The binder covered a broad surface on an alpha/beta superfamily hydrolase from Streptococcus suis: the edge of a beta sheet, neighbouring loops with tryptophan and arginine side chains, and the helices on either side. Both the complexes and the binding outcomes described here were computed, with nothing measured.

The target, possibly one domain of the protein: MDSSFTTSDGARIHYRLCGSGFPIVFLHGNNLSMDYFLNQLELAEHYQLLLIDSREQGQSTQGRKPVSFRQMAEDLENLLQYLKIDSCIIVGHSDGANLALLYSYLYPDRIKGIVANGGNISFDGLSFLTQIGVWLEEKMYSLLAHLIPSLERRARVAQLLLQDVLSFSSLAQISCPCLILLGQWDLIKPSHSQEIVKNLPLAKIKIIRRTGHNPARRKIQEFNHIIIQFVESMRKKGEKG

The starting 76-residue minibinder: SDEELEAIADAVDELIEALGDKDDKSPSPDAVVDVTPETFELYMNGDNELLPFLNWFRARSLDNPEQMRELLAAAQ

Computed backbone of the complex, before any changes:
């Protein structure tokens, strides 16, 4: 069921709610949409899935406030409150993984666990060539937006790639279990991911071999099975599903 | 055109896998590996920049063909 939620500052957040059971929230990467998780929709057979288009991305609009990780975290909290989802696990990809970590830092009460696929809490966590590519992408959109105002949205979204989301010391305050999930050939520096795991109190790390940044699309069975295993381990902590 | 972009994406993925297999020194053939911070490097390609760049190119250029088409349309 596709619907929209209007934020207090006038952004319309597009979301899809399907299935029933324990809630799983899916957060897409930079300039993507909920369609990134097409191959995860089979999980609705056993779980409630909430797929979200982040502010200014997919079918979601801008509000009076520009897109930022903090604003997207606030949007998420308000949407979960509106939907009366009091307990959930978040599966985030790339920027969505970064958002999931920031969200649990800012709003710890609803989140029972995070699957963070290919996340980086700071710009310098990206591989060096990726840093150059991202920087050039942002500069291109920013320059073209002077001539083509409709590209201002794309420039703001690209700016997210340059931002530091959290410090390593802030990770120590994230109290929910976190699964750090990487492709063997991901675009995040291995040393950055090692440091994330060392600073999270309740972290585990899994590597999906023979794939890069997109296991949700390239290693569908493995990715979906990992989610199921993680969700089921959280459910055995209580009677909540 | 969308079929052509899909074919290019598949070719890039095959290149990533071929280059990764050449560099792969992981001690386990398992598709999913549980690791610790101490064993992590045994399964990763360290600071190999070519593989992450190709993954970035795949994700930013080939997974977002509408982004490129929208930019070109706006330029006219």
């Amino acid at each position: 069921m596709d619907s929209s939620f209007t934020t207090s500052d006038g952004a319309r957040i597009h979301y899809r709610l399907c299935g029933s059971g324990f809630p799983i929230v899916f957060l897409h990467g930079n300039n993507l949409s909920m369609d990134y998780f097409l191959n995860q929709l089979e999980l609705a057979e056993h779980y409630q899935l909430l797929l979200i288009d982040s502010r200014e991305q997919g079918q979601s609009t801008q509000g009076r406030k520009p897109v930022s990780f903090r604003q997207m975290a606030e949007d998420l909290e308000n949407l979960l409150q509106y939907l009366k989802i009091d307990s959930c696990i978040i599966v985030g990809h790339s920027d969505g993984a970064n958002l999931a970590l920031l969200y649990s830092y800012l709003y710890p009460d609803r989140i029972k666990g995070i699957v963070a696929n290919g996340g980086n809490i700071s710009f310098d966590g990206l591989s060096f060539l990726t840093q150059i590519g991202v920087w050039l992408e942002e500069k291109m959109y920013s320059l073209l937006a002077h001539l083509i105002p409709s590209l201002e949205r794309r420039a703001r979204v690209a700016q997210l790639l340059l931002q530091d989301v959290l410090s390593f010391s802030s990770l120590a305050q994230i109290s929910c279990p976190c699964l750090i999930l990487l492709g063997q050939w991901d675009l995040i520096k291995p040393s950055h991911s090692q440091e994330i795991v060392k600073n999270l109190p309740l972290a585990k790390i899994k590597i999906i071999r023979r794939t890069g940044h997109n296991p949700a699309r390239r290693k569908i069975q493995e990715f979906n099975h990992i989610i199921i295993q993680f969700v089921e381990s959280m459910r055995k902590k209580g009677e909540k599903g | 055109s969308d079929e052509e972009l899909e074919a290019i994406a598949d070719a890039v993925d095959e290149l990533i896998e071929a280059l990764g297999d050449k560099d792969d020194k992981s001690p386990s053939p398992d598709a999913v590996v549980d690791v610790t911070p101490e064993t992590f490097e045994l399964y990763m390609n360290g600071d190999n920049e070519l593989l992450p760049f190709l993954n970035w190119f795949r994700a930013r250029s080939l997974d977002n063909p509408e982004q490129m088409r929208e930019l070109l349309a706006a330029a006219q």

The binder's backbone at A31, V33 and V35 paired with target R209, I207 and I205, extending the sheet. Its first helix set acidic side chains against target R210 and R218, its second covered target P190 and Q194, and its third and fourth reached from target W185 across to R154. Each mutant was built on the running best and compared with it.

## Mutant 1: M44R + R58Q

Binder M44 lay against target Q184, P190 and I207, while binder R58 sat close to target R218. The mutant ranked higher and became the running best.

The new R44 rested on target P190, Q58 only grazed target R218, and binder D63 gained a salt bridge to that arginine. Removing repulsion between positive charges probably helped, though neither swap was tested alone.

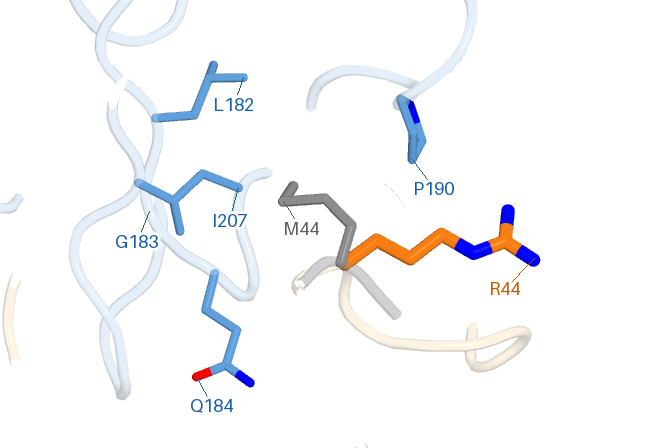
M44R, with the old side chain gray, the new one orange, and target residues including Q184, P190 and I207 blue. The close-ups each come from a single predicted structure, whose polar contacts are dashed; the text counts only contacts that most of the models share.

## Mutant 2: F40N + R44T

Binder F40, in the second helix, contacted target L182, P190, S193, Q194, I205 and I207; binder R44 also touched P190. Computed binding went down, and both swaps were dropped.

N40 hydrogen-bonded to the target's P190 backbone and leaned on Q194, while T44 still touched P190. A small polar side chain at position 40 likely left this largely hydrophobic patch poorly covered.

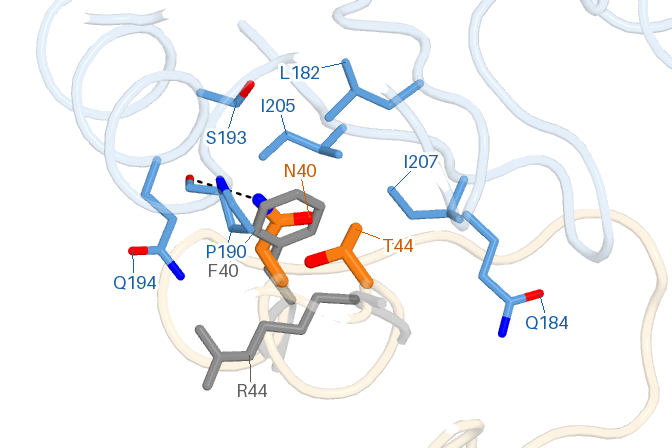
F40N + R44T beside target L182, P190, Q194, I205 and I207.

## Mutant 3: L50Y + R60D

In the binder's third helix, L50 had no lasting target contact, whereas R60 hydrogen-bonded to target N30 and formed a salt bridge with E137. This pair ranked far worse and was discarded.

The binder could not be placed reliably, so its new contacts were unknown. Aspartate facing target E137 would plausibly turn attraction into repulsion, but the tyrosine may also have contributed.

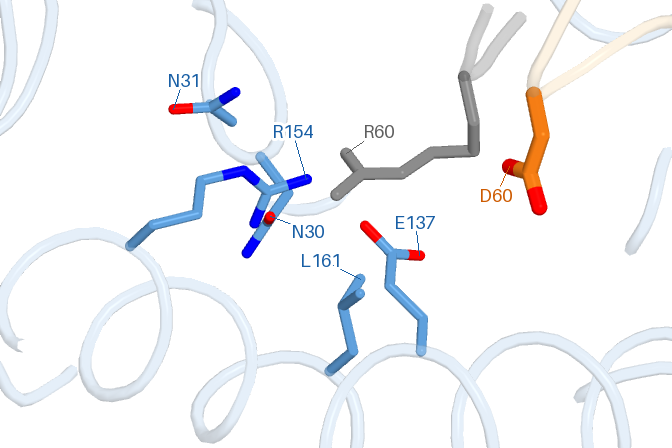
R60D with target N30, E137 and R154.

## Mutant 4: F40L + N55V

Binder F40 covered the patch around target I205, and binder N55, in the third helix, hydrogen-bonded to the backbone of target W185. Computed binding went up, making this the running best.

L40 kept target P190, Q194, I205 and I207, while V55 nestled against target W185, G212 and H213. Binder R44 also gained a hydrogen bond to the backbone of target G183. Valine's nonpolar packing may have outweighed the lost hydrogen bond, although the credit could belong to either swap.

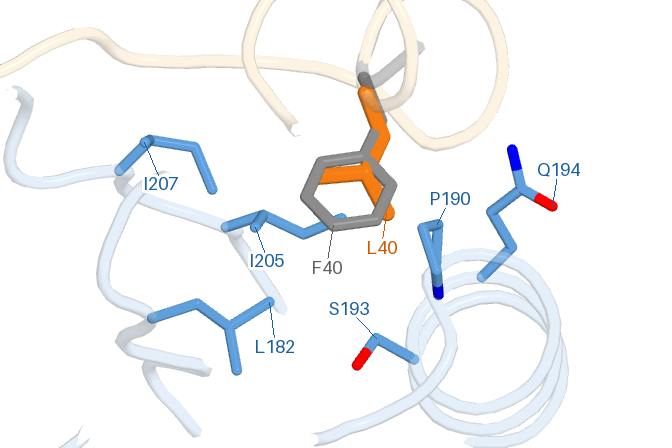
F40L among target L182, P190, Q194, I205 and I207.

## Mutant 5: L40V + E41N

Binder L40 lay on target P190, Q194, I205 and I207, while its neighbour E41 merely brushed P190 and Q194. The ranking hardly moved, and the running best stood.

V40 retained only target Q194, and N41 stayed peripheral. Binder I-shaped packing was not restored at this site, but A74 gained contact with target L151. The contacts did not clearly explain why the smaller side chain cost so little.

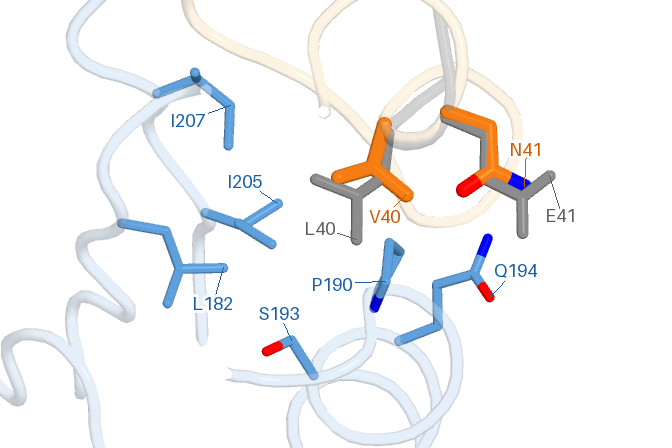
L40V + E41N near target P190, Q194, I205 and I207.

## Mutant 6: S26D + P37R

Binder S26, in a loop, hydrogen-bonded to target R209. Binder P37, in the second helix, rested on target V197 and K198, its backbone bonded to Q194. Computed binding fell sharply, and neither swap was kept.

No trustworthy arrangement emerged. Aspartate should suit a nearby arginine, so suspicion fell on P37R, which replaced a compact, rigid residue with a long, positive one near target K198.

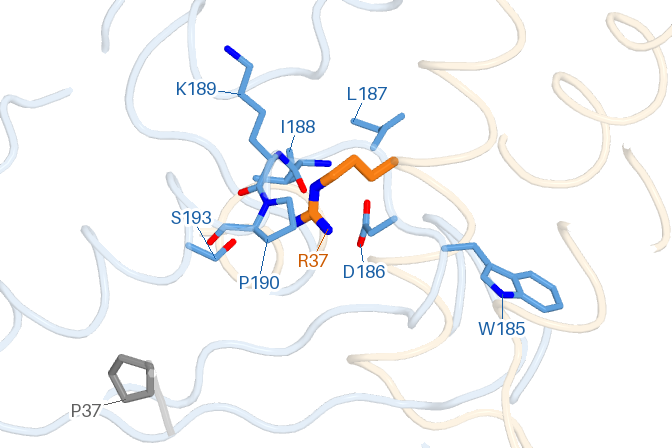
P37R overlaid on the earlier design's pose, with target W185, D186, L187 and P190.

## Mutant 7: P37R + L40Y

Binder P37 and L40 together covered the target from V197 and K198 to P190, I205 and I207. The mutant ranked far lower and was set aside.

Again the binder's position was uncertain. The shared P37R was the simplest explanation for both drops, though it was never tried alone and tyrosine may have fitted poorly too.

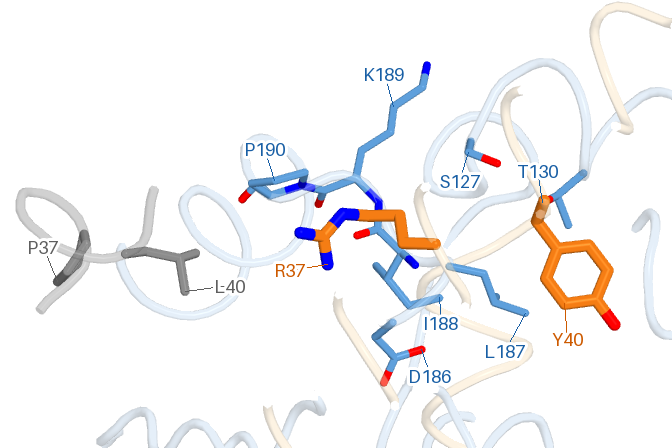
P37R + L40Y overlaid on the earlier design's pose, with target S127, T130, L187 and P190.

## Mutant 8: D13E + F53L

Binder D13 formed a salt bridge with target R218, and binder F53 touched target L129. Computed binding stayed about level, so the swaps were not carried forward.

E13 kept the salt bridge and L53 the hydrophobic contact. Both swaps preserved the side chain's character, which apparently mattered more than exact shape.

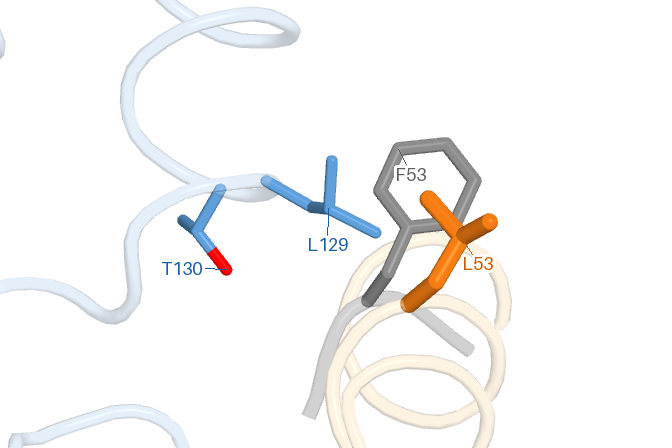
F53L beside target L129 and T130.

## Mutant 9: S61F + A74I

Binder S61, in the third helix, had no stable partner on the target, and A74, in the fourth, scarcely reached target L144 and L151. This mutant ranked better and took over as the running best.

I74 settled against target L151, while F61 just skimmed target E137. Binder E70 gained packing on target Y141, although binder E49 lost hydrogen bonds to target F128 and L129. The larger isoleucine plausibly filled a hydrophobic gap, but its effect was not separated from that of F61.

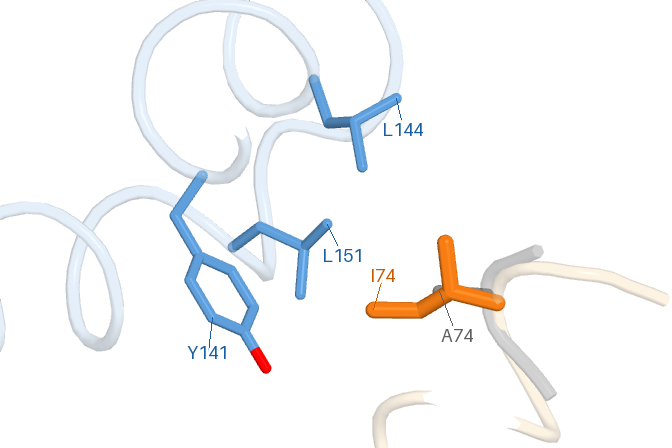
A74I with target Y141, L144 and L151.

## Mutant 10: E41P + E70L

Binder E41 lightly touched target P190 and Q194; binder E70 hydrogen-bonded to target Y141 and formed a salt bridge with R154. The result was a near tie, leaving the running best in place.

P41 remained marginal, and L70 lay against target Y141, L151 and R154. Nonpolar contact may have offset the lost polar bonds.

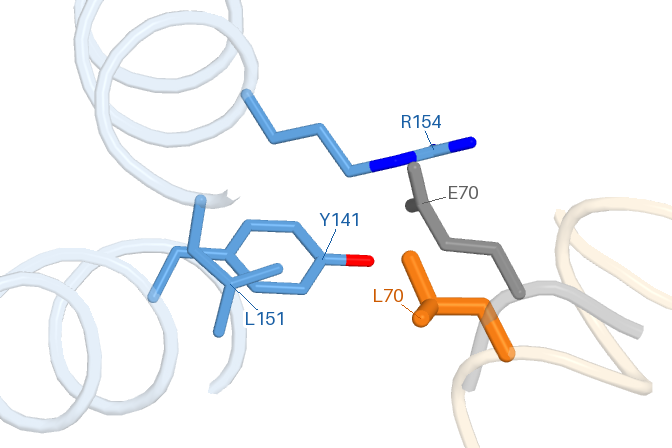
E70L beside target Y141, L151 and R154.

## Mutant 11: P29D + E70L

Binder P29, in a loop, bonded through its backbone to target R209, while binder E70 engaged target Y141 and R154. The mutant ranked about the same and was not adopted.

D29 kept the backbone bond, which needs no particular side chain, but formed no salt bridge. L70 repeated its apparently even trade.

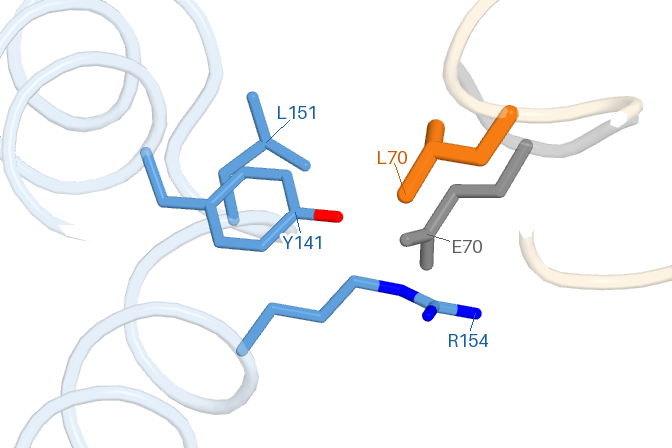
E70L with target Y141, L151 and R154.

## Mutant 12: P29D + L50I

Binder P29 held its backbone bond to target R209, and binder L50 lacked a consistent contact. Computed binding was essentially unchanged, as was the running best.

This time D29 only brushed target R209, while the backbone of binder S28 bonded to it, perhaps compensating. I50 hardly reached target L129.

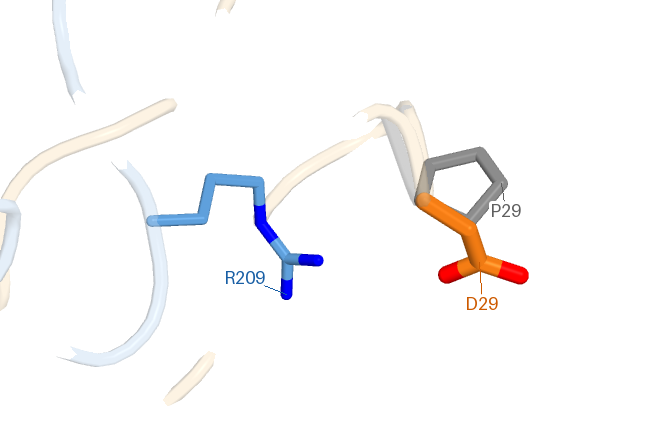
P29D next to target R209.

## Mutant 13: L50I + E70L

Binder L50 made no regular contact, while binder E70 bonded to target Y141 and R154. The ranking held steady, and neither swap was retained.

I50 grazed target L129, and L70 rested on target Y141 and R154. With E70L neutral in every pairing, that salt bridge appeared replaceable.

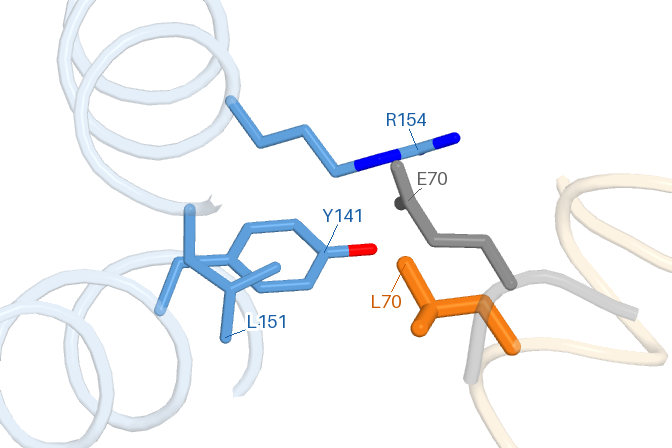
E70L near target Y141, L151 and R154.

## Mutant 14: R44M + N64T

By now binder R44 hydrogen-bonded to the target backbone at G183, Q184, D186 and I188. Binder N64, also in a loop, bonded to the backbone of target N31 and touched L32. Computed binding dropped steeply, and the mutant was rejected.

M44 lay on target L182, P190 and I207, and T64 on target L32, but those hydrogen bonds were gone. Binder Q67 also lost bonds to target N31 and E137. Methionine cannot match arginine as a donor to backbone carbonyls, a likely cause, though N64T may have shared the blame.

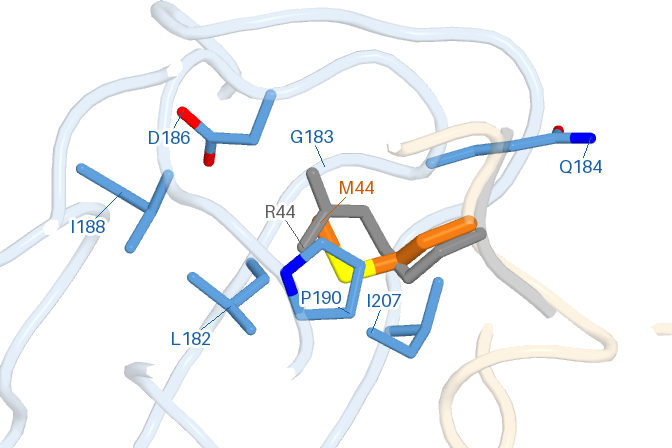
R44M among target G183, Q184, D186, I188 and P190.

## Mutant 15: L5I + M68L

Neither binder L5, in the first helix, nor M68, in the fourth, touched the target persistently. The mutant ranked roughly level with the running best, which stayed.

The new residues made no steady contact either, which probably explained the indifference.

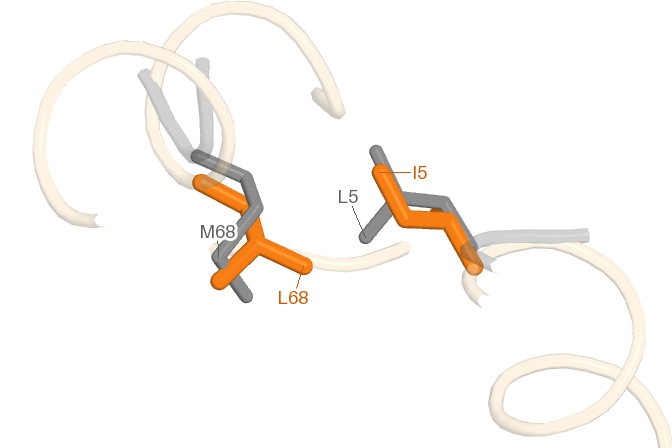
L5I + M68L, with no target residue close enough to draw.

## What the predictions favor

The overall best was mutant 9, carrying F40L + M44R + N55V + R58Q + S61F + A74I. It ranked far higher than the start, with a confidently modelled interface.

Its sequence: SDEELEAIADAVDELIEALGDKDDKSPSPDAVVDVTPETLELYRNGDNELLPFLVWFQARFLDNPEQMRELLAIAQ

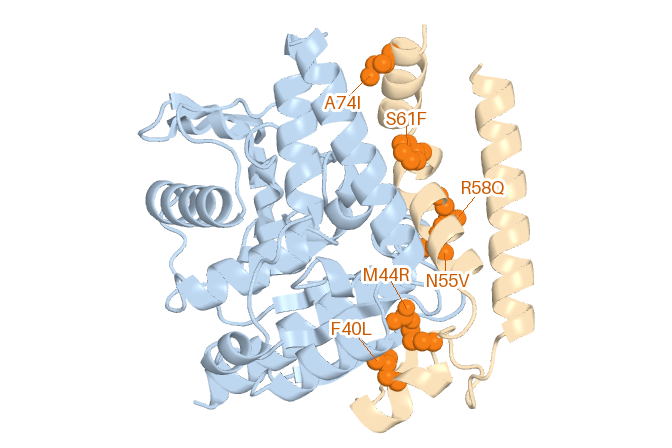
The final complex, with the target pale blue, the binder pale orange and side chains changed from the start as orange spheres.

The predictions favor a binder that keeps its backbone pairing with the target's sheet edge and acidic residues at 13, 21 and 24, facing target R218, R210 and R209. Nonpolar binder side chains suit position 40 against target I205 and I207, 55 against W185, and 74 against L151. The favored polar anchors are binder R44 on the target's G183–I188 loop, R60 beside target E137, and N64 at target N31, with a neutral residue at 58 near target R218.

They argue against arginine in place of binder P37, asparagine at 40, an acid at 60, and giving up the hydrogen bonds at 44 and 64. Binder positions 29, 41 and 70 tolerated the changes tried. Since every swap came paired with another, these preferences for single positions remain inferences.